Mutations in an antibody Fv against glutaredoxin

The target is glutaredoxin from Bacillota: MLKVYGTKICPDCIACEASFKKYGIGYEFVNIFATMPDFKEFLRLRDASPAFAHAKEQGSAGIPACVKEDGEIFTDWEGFLKDQGLEPIWPEAADQAKAEIAAQCDLRQHNC

The starting Fv, numbered sequentially along each chain: VH: QVQLVQSGAEVKKPGASVKVSCKAFGYSFTSGAMHWVRQAPGQGLEWVGWIATIPGHTRYAQKFQGRVTMTRDTSISTAYMELSRLRSDDTAVYYCARTPPSKLGKTLAYWGQGTMVTVSS VL: DIQMTQSPSSVSASVGDRVTIACQASQSIYNDLNWYQQRPGKAPQLLIYKASNLASGVPSRFSGSGSGTDFTLTINSLQPEDFATYYCQQDYSSVYTFGGGTKLEIK

Predicted starting complex, target first:
């Protein structure tokens, strides 16, 4: 069973969950916005793992972050599915979340 | 170092079944699908199918549908291919092969040593 | 299934020659075409992926070109180790298919 760290407002997180549900991939979702312990748990993971090197360079959170039972971490959930021979699913809700983030970015004068 | 090690040669009679194993070393077994490819003596490569290592989904070439079953045991990093109702024209070397978790796409970059299956009456 | 047609089925050539091998798909596979080399008694080895990219450790005398339905593998200045069988293979579909192979023999 995988553990997936993310948020309910992140487009990639929405699509990742939709895809894992579609293909019957067992996972537990950790909403890092739900509680401070959950947020701190994610920060400890992100600070310790080289899997987040690219995300840190880009100034992004590195979510969804997927953790296998043996502790191996990956953030390229689309690549993971494609390597399994499976196509990622991008539901309407994920596209709506993208549009909302873009609108908020425009209101803050492109501060994204 | 990535290595795929297959089970030994098999000799079978027509109508029997064979199960070939493929154990992975030196990479994350659950990072991608495992493929099976066969080659009859003096013939070309023929794709048999694949199995997704985490969800266990399979896809088979049409000619093997109904006779082949692919499974895996993630706890021992091993994939299996079972072919039933064997015929003499199933005599071939059976390879396992898999995609790397890199930007090489869906290529078959890693291959096992092959398993000779001989079907003779 | 997508049919892959290779030509020629065999070719005789000498060390130093330039050889081309053709592969044709029954429908567009964009650039999702790979080339493999197989020496006698050995497993295949990846040479070219996505039509034109050399796999790690492959000498620069190998090149691939093409897109859509028509693809070519070229070997410039053949070496003794290049005498083998070559296969094209598409991974555009979730059902993979190989070409029939081209055997490259020493003249």
């Amino acid at each position: 069973m995988l553990k997936v760290y993310g948020t309910k407002i992140c487009p990639d997180c929405i699509a990742c969950e939709a895809s894992f549900k579609k293909y019957g991939i067992g996972y537990e979702f950790v909403n890092i916005f739900a509680t401070m312990p959950d947020f701190k748990e994610f920060l400890r993971l992100r600070d310790a793992s080289p899997a987040f090197a690219h995300a840190k360079e880009q100034g992004s959170a590195g979510i969804p972050a997927c953790v296998k039972e043996d502790g191996e971490i990956f953030t390229d959930w689309e690549g993971f599915l494609k390597d399994q021979g499976l196509e990622p699913i991008w539901p309407e809700a994920a596209d709506q979340a993208k549009a909302e983030i873009a609108a908020q970015c425009d209101l803050r004068q492109h501060n994204c | 170092q990535v290595q795929l090690v297959q089970s030994g040669a098999e000799v079978k009679k027509p109508g029997a079944s064979v199960k070939v194993s493929c154990k992975a070393f030196g990479y994350s077994f659950t990072s991608g699908a495992m493929h099976w490819v066969r080659q009859a003596p003096g013939q070309g490569l023929e794709w048999v199918g694949w199995i997704a290592t985490i969800p266990g989904h399979t896809r088979y070439a049409q000619k093997f549908q109904g006779r082949v079953t692919m499974t895996r045991d993630t706890s021992i990093s091993t994939a299996y291919m079972e072919l039933s109702r064997l015929r003499s024209d199933d005599t071939a070397v059976y390879y396992c092969a898999r995609t790397p978790p890199s930007k090489l796409g869906k290529t078959l970059a890693y291959w096992g040593q092959g398993t000779m299956v001989t079907v003779s009456s | 299934d997508i049919q892959m047609t290779q030509s020629p089925s065999s070719v005789s050539a000498s060390v130093g020659d330039r050889v081309t091998i053709a592969c044709q798909a029954s429908q567009s596979i964009y650039n999702d075409l790979n080339w493999y080399q197989q020496r006698p008694g050995k497993a295949p080895q990846l040479l070219i992926y996505k039509a034109s990219n050399l796999a790690s450790g492959v000498p620069s005398r190998f090149s691939g070109s093409g897109s859509g339905t028509d693809f070519t593998l070229t070997i410039n200045s053949l070496q003794p180790e290049d005498f083998a069988t070559y296969y094209c293979q598409q991974d555009y579909s979730s059902v993979y298919t190989f070409g029939g192979g081209t055997k490259l023999e020493i003249k």

All structures and changes in binding described here are computed predictions, not measurements.

Is my colleague right that the VH His57→Ile mutant binds more poorly than the starting design?

Result: No, it is predicted to bind far more strongly, and it becomes the baseline. In CDR-H2, histidine rests against target Tyr23 and hydrogen-bonds to its backbone. Isoleucine gives up that bond but contacts both Tyr23 and Leu86 of the target, suggesting that this patch prefers a nonpolar partner.

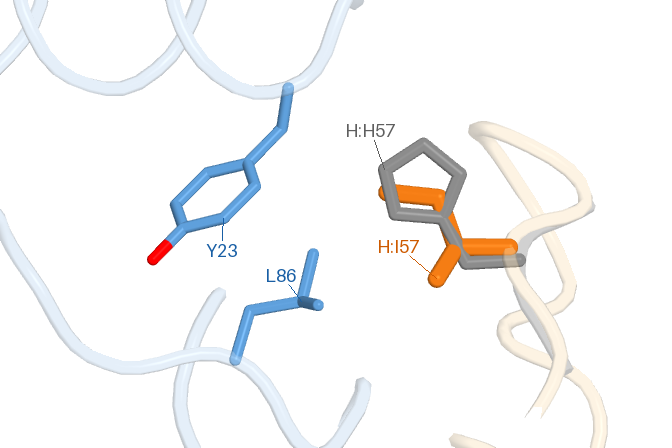
VH His57→Ile, with the old side chain gray, the new one orange, and target Tyr23 and Leu86 blue. These views use one predicted model apiece and draw its polar contacts as dashes; the text follows the consensus of the predictions, so the two can differ.

Is complex formation favoured or disfavoured by VH Ser102→Asp?

Result: Strongly disfavoured in the prediction, so serine stays. This CDR-H3 serine grazes target Asp83, while the mutant has no reliably modelled binding position. Repulsion between two neighbouring negative charges is a plausible cause.

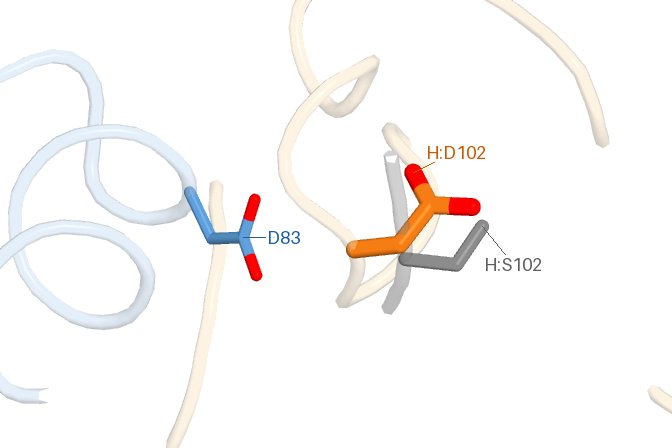
VH Ser102→Asp, laid onto the baseline's pose beside target Asp83.

Is VH Gly105→Thr a gain, a loss or neutral for binding?

Result: A large predicted loss. Gly105, in CDR-H3, makes no lasting target contact, and the mutant cannot be placed with confidence, so contacts offer no explanation. The loop may need a backbone shape that glycine adopts more easily.

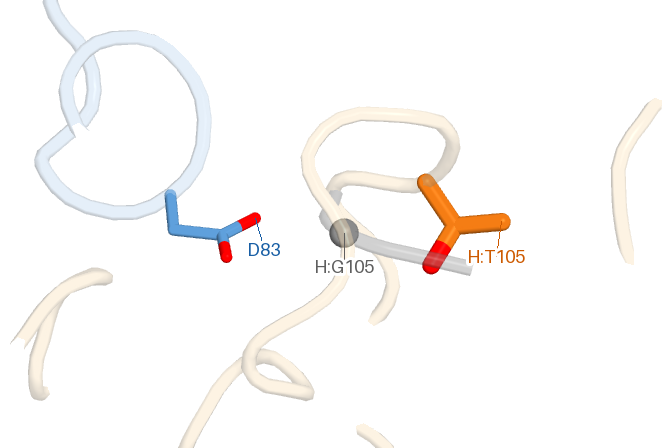
VH Gly105→Thr on the baseline's pose, with target Asp83.

Does VH Ala33→Arg weaken binding, as my colleague thinks?

Result: Yes, predicted binding is far weaker. Ala33 in CDR-H1 lies against target Gln84, and its backbone hydrogen-bonds to that of target Asp83. The mutant yields no dependable complex, probably because such a close approach leaves little room for arginine.

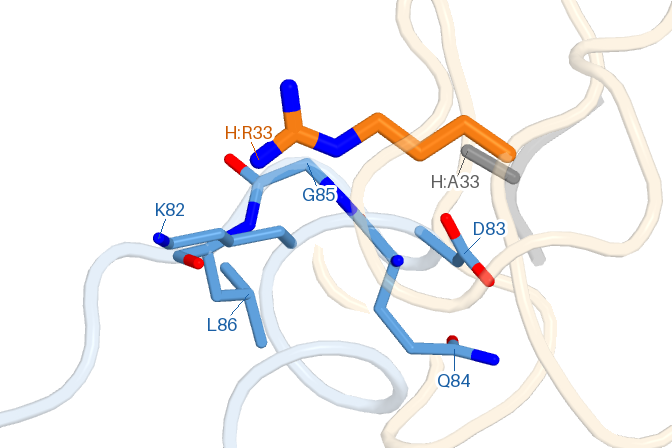
VH Ala33→Arg on the baseline's pose, with target Lys82 through Leu86.

Does VH Ser31→Leu favour or disfavour the complex?

Result: It is predicted to disfavour it strongly. This CDR-H1 serine lightly touches target Lys68, Phe80, Asp83 and Gln84. The mutant's placement is uncertain, but a bulky nonpolar group may fit poorly among these mostly polar neighbours.

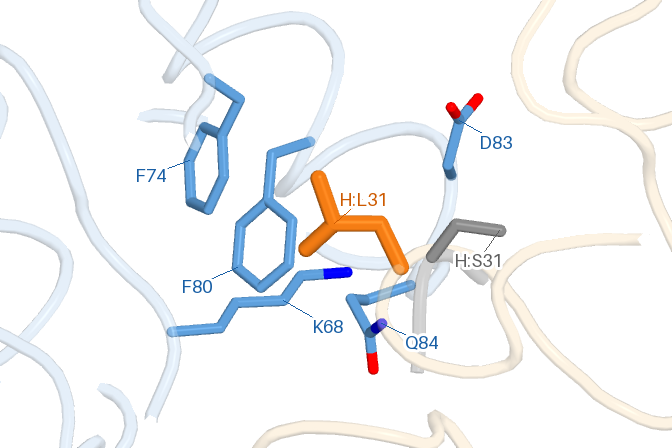
VH Ser31→Leu on the baseline's pose, near target Lys68, Phe80, Asp83 and Gln84.

How would you label VH Thr30→Glu: gain, loss or neutral?

Result: Loss, by a large computed margin. Thr30 in CDR-H1 hydrogen-bonds to target Lys68 and, through its backbone, to target Gln84. Glutamate could in principle pair with the lysine, yet no convincing complex emerges. Fit may matter more here than complementary charge.

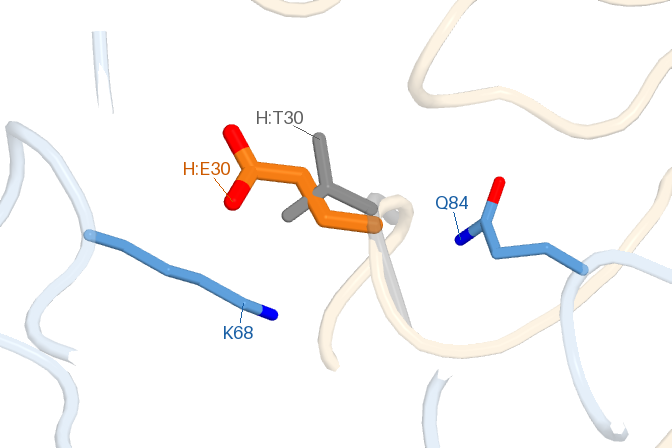
VH Thr30→Glu on the baseline's pose, with target Lys68 and Gln84.

My colleague expects VH Thr30→Trp to bind more poorly than the baseline. Do you agree?

Result: Yes, it is predicted to bind far more poorly. Tryptophan replaces threonine's small hydroxyl-bearing side chain beside target Lys68, and the binding position becomes unclear. As with glutamate, it may be too large to preserve the hydrogen bonds.

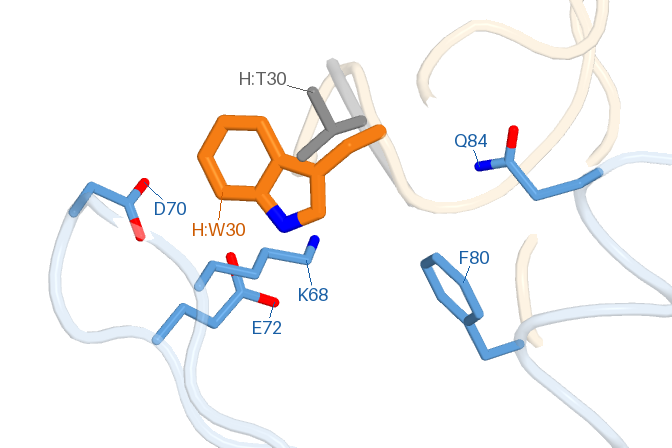
VH Thr30→Trp on the baseline's pose, near target Lys68, Glu72, Phe80 and Gln84.

Is association favoured or disfavoured by VH Ser28→Thr?

Result: Strongly disfavoured, as modelled. Ser28 in CDR-H1 hydrogen-bonds to target Lys68 and Glu72. Threonine keeps a hydroxyl, but the mutant cannot be reliably positioned. Its extra methyl group may hinder the orientation those bonds need.

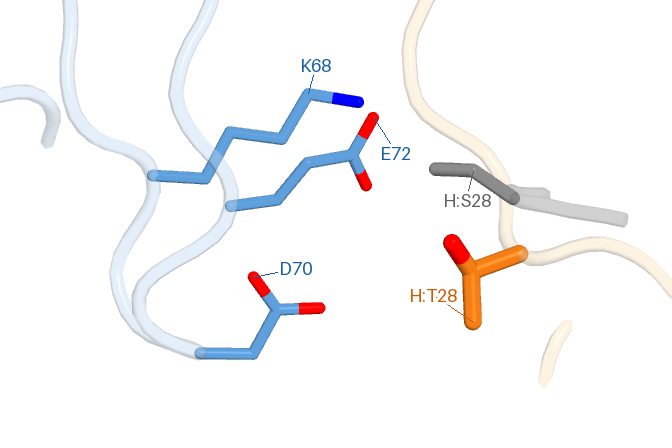
VH Ser28→Thr on the baseline's pose, with target Lys68, Asp70 and Glu72.

Does VH Pro101→Gly count as a gain, a loss or neutral?

Result: A predicted loss, so proline stays. Either residue at this CDR-H3 position only brushes target Asp83, so the contacts do not explain the difference. Glycine may loosen a loop that proline holds in shape.

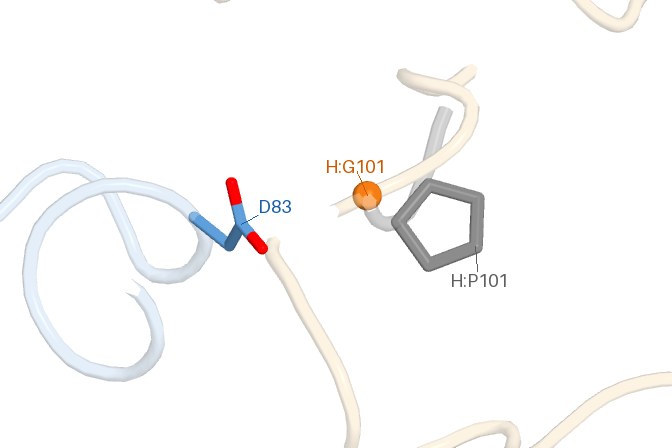
VH Pro101→Gly beside target Asp83.

Is it true, as my colleague thinks, that VH Trp50→Ile binds more poorly than the baseline?

Result: No, predicted binding is far stronger, and this mutant becomes the baseline. Tryptophan in CDR-H2 sits against target Gly85, whereas isoleucine only skims Gln84 and Gly85. Meanwhile, VH Arg59 gains a hydrogen bond to the target's Gly85 backbone, and VH Pro55 meets target Tyr23. Removing bulk may let these neighbours settle closer.

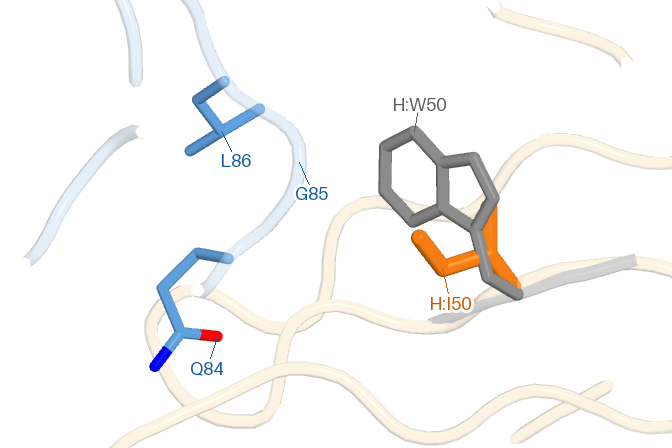
VH Trp50→Ile with target Gln84, Gly85 and Leu86.

Is complex formation favoured or disfavoured by VH Pro55→Val?

Result: Disfavoured in the prediction. Proline in CDR-H2 contacts target Tyr23 and Ile25, while valine keeps only Ile25. VH Ala52 and Ile54 gain packing against target Leu86 and Gln84, respectively, but hydrogen bonds from VH Ser28, Thr30 and Thr53 to target Glu72, Lys68 and Gln84 disappear. The proline ring may help align the wider interface.

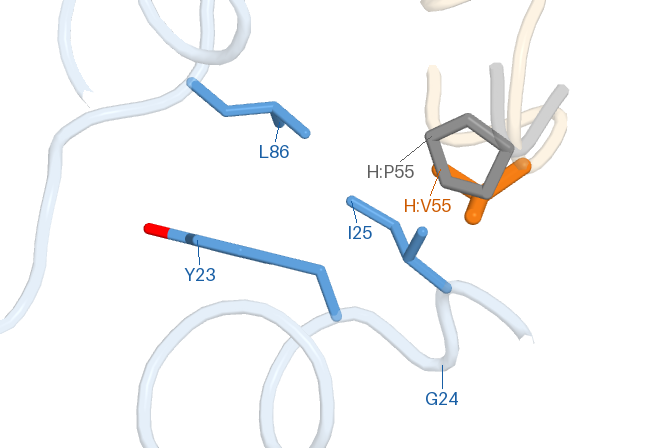
VH Pro55→Val with target Tyr23, Gly24, Ile25 and Leu86.

Which label fits VH Thr30→Tyr: gain, loss or neutral?

Result: A large predicted loss. Where threonine bonds to target Lys68 and Gln84, tyrosine gives no trustworthy arrangement. Together with glutamate and tryptophan, this suggests that the position needs a small side chain.

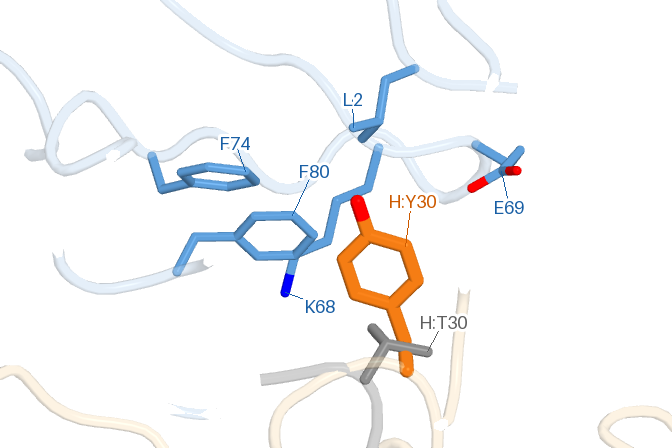
VH Thr30→Tyr on the baseline's pose, near target Leu2, Lys68, Phe74 and Phe80.

My colleague thinks VH Ile54→Met weakens binding. Is that so?

Result: Yes, modelled binding is weaker. Both CDR-H2 residues contact target Ile25 and Phe80 and bond through their backbone to target Gln84. Methionine also reaches target Leu2, and the VH Ser102 backbone gains a bond to target Asp83, but VH Pro55 leaves target Tyr23. Isoleucine's compact, less flexible shape may be worth more than the extra reach.

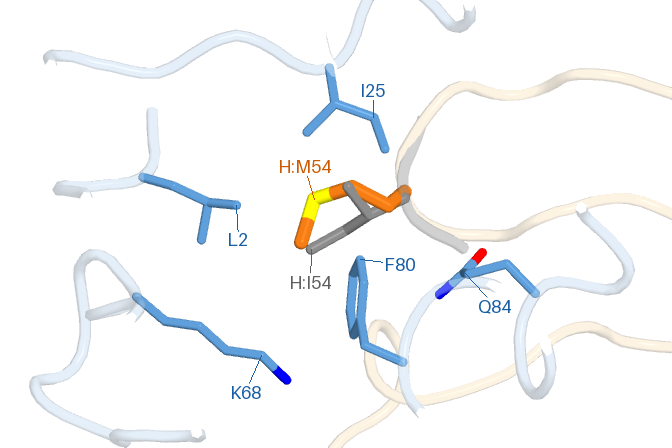
VH Ile54→Met with target Leu2, Ile25, Phe80 and Gln84.

Does VH Pro55→Asn favour or disfavour association?

Result: It is expected to disfavour it strongly. Asparagine hydrogen-bonds to the target's Tyr23 backbone, and VH Ile54 gains packing against target Gln84, but proline's packing against Tyr23 and Ile25 is gone. A polar bond seems a poor exchange for that nonpolar contact.

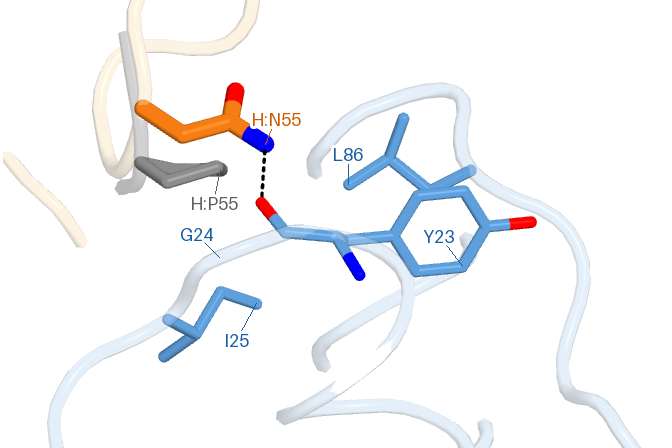
VH Pro55→Asn with target Tyr23, Gly24, Ile25 and Leu86.

Is VH Gly32→Tyr a gain, a loss or neutral?

Result: A predicted gain, making this the baseline. Glycine in CDR-H1 scarcely reaches target Asp83 and Gln84, whereas tyrosine lies against Asp83. VH Ser31 gains a hydrogen bond to target Lys68, while VH Ser102 contacts target Lys82 and bonds through its backbone to Asp83. The ring may fill spare space and steady both loops.

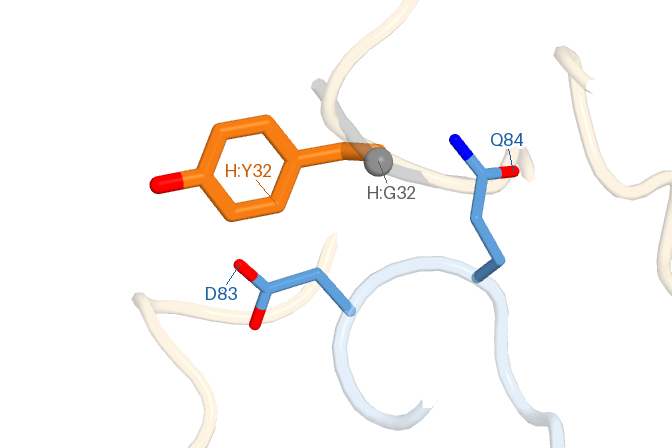
VH Gly32→Tyr with target Asp83 and Gln84.

Is my colleague right to expect poorer binding from VH Pro55→Leu?

Result: Yes, far poorer in the prediction. Leucine contacts target Ile25, as proline does in this baseline. However, VH Ile54 shifts its packing from target Ile25 to Gln84, and the VH Ser31 backbone gains a bond to Gln84. Valine and asparagine also bring Ile54 against Gln84, suggesting that proline sets the loop's shape.

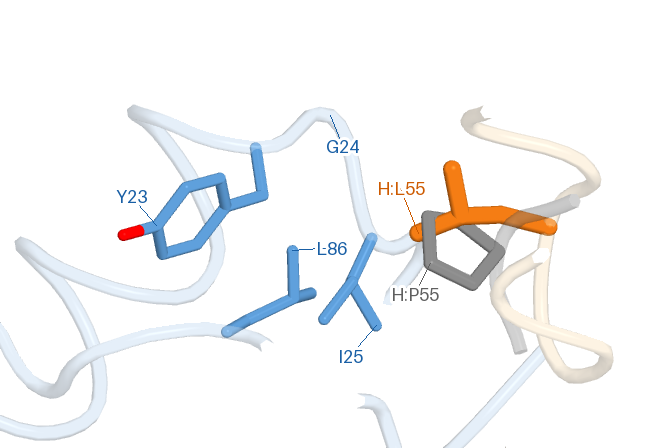
VH Pro55→Leu with target Tyr23, Gly24, Ile25 and Leu86.

On the present baseline, is the complex favoured or disfavoured by VH Ser28→Thr?

Result: Disfavoured, as computed, so serine stays. Serine's hydrogen bonds to target Lys68 and Glu72 give way to glancing contacts. This fits the earlier inference that threonine's branch misdirects its hydroxyl.

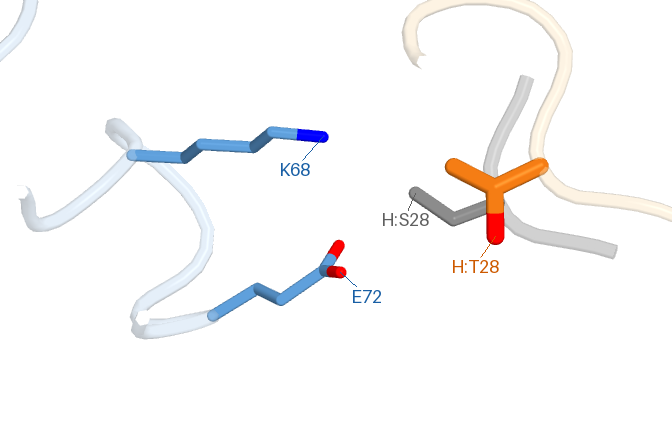
VH Ser28→Thr with target Lys68 and Glu72.

Which design ranks highest overall?

The Fv carrying VH Gly32→Tyr, Trp50→Ile and His57→Ile, which is predicted to bind far better than the start: VH: QVQLVQSGAEVKKPGASVKVSCKAFGYSFTSYAMHWVRQAPGQGLEWVGIIATIPGITRYAQKFQGRVTMTRDTSISTAYMELSRLRSDDTAVYYCARTPPSKLGKTLAYWGQGTMVTVSS VL: DIQMTQSPSSVSASVGDRVTIACQASQSIYNDLNWYQQRPGKAPQLLIYKASNLASGVPSRFSGSGSGTDFTLTINSLQPEDFATYYCQQDYSSVYTFGGGTKLEIK

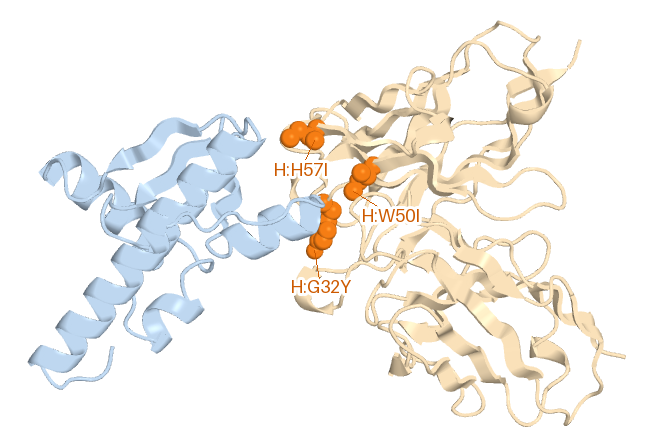
The final complex, with the target pale blue, the binder pale orange, and side chains that differ from the start as orange spheres.

What does this target want from a binder?

The predictions favour a VH interface centred on the target's helical Asp83 and Gln84. VH Ala33, Ala52, Thr53 and Ser102 approach them with small side chains, and VH Tyr32 adds an aromatic ring. The short hydroxyl side chains of VH Ser28, Thr30 and Ser31 bond to target Lys68, with Ser28 also reaching Glu72.

The target's Tyr23, Ile25 and Phe80 are best matched by compact nonpolar residues: VH Ile54, Pro55 and Ile57. Isoleucine is preferred to tryptophan at VH position 50, where it accompanies a bond from VH Arg59 to the target's Gly85 backbone.

Within VH, the predictions argue against larger side chains at positions 30, 31 and 33, threonine at 28, methionine at 54 and negative charge at 102. They also favour keeping Pro55, Pro101 and Gly105, which probably shape the loops.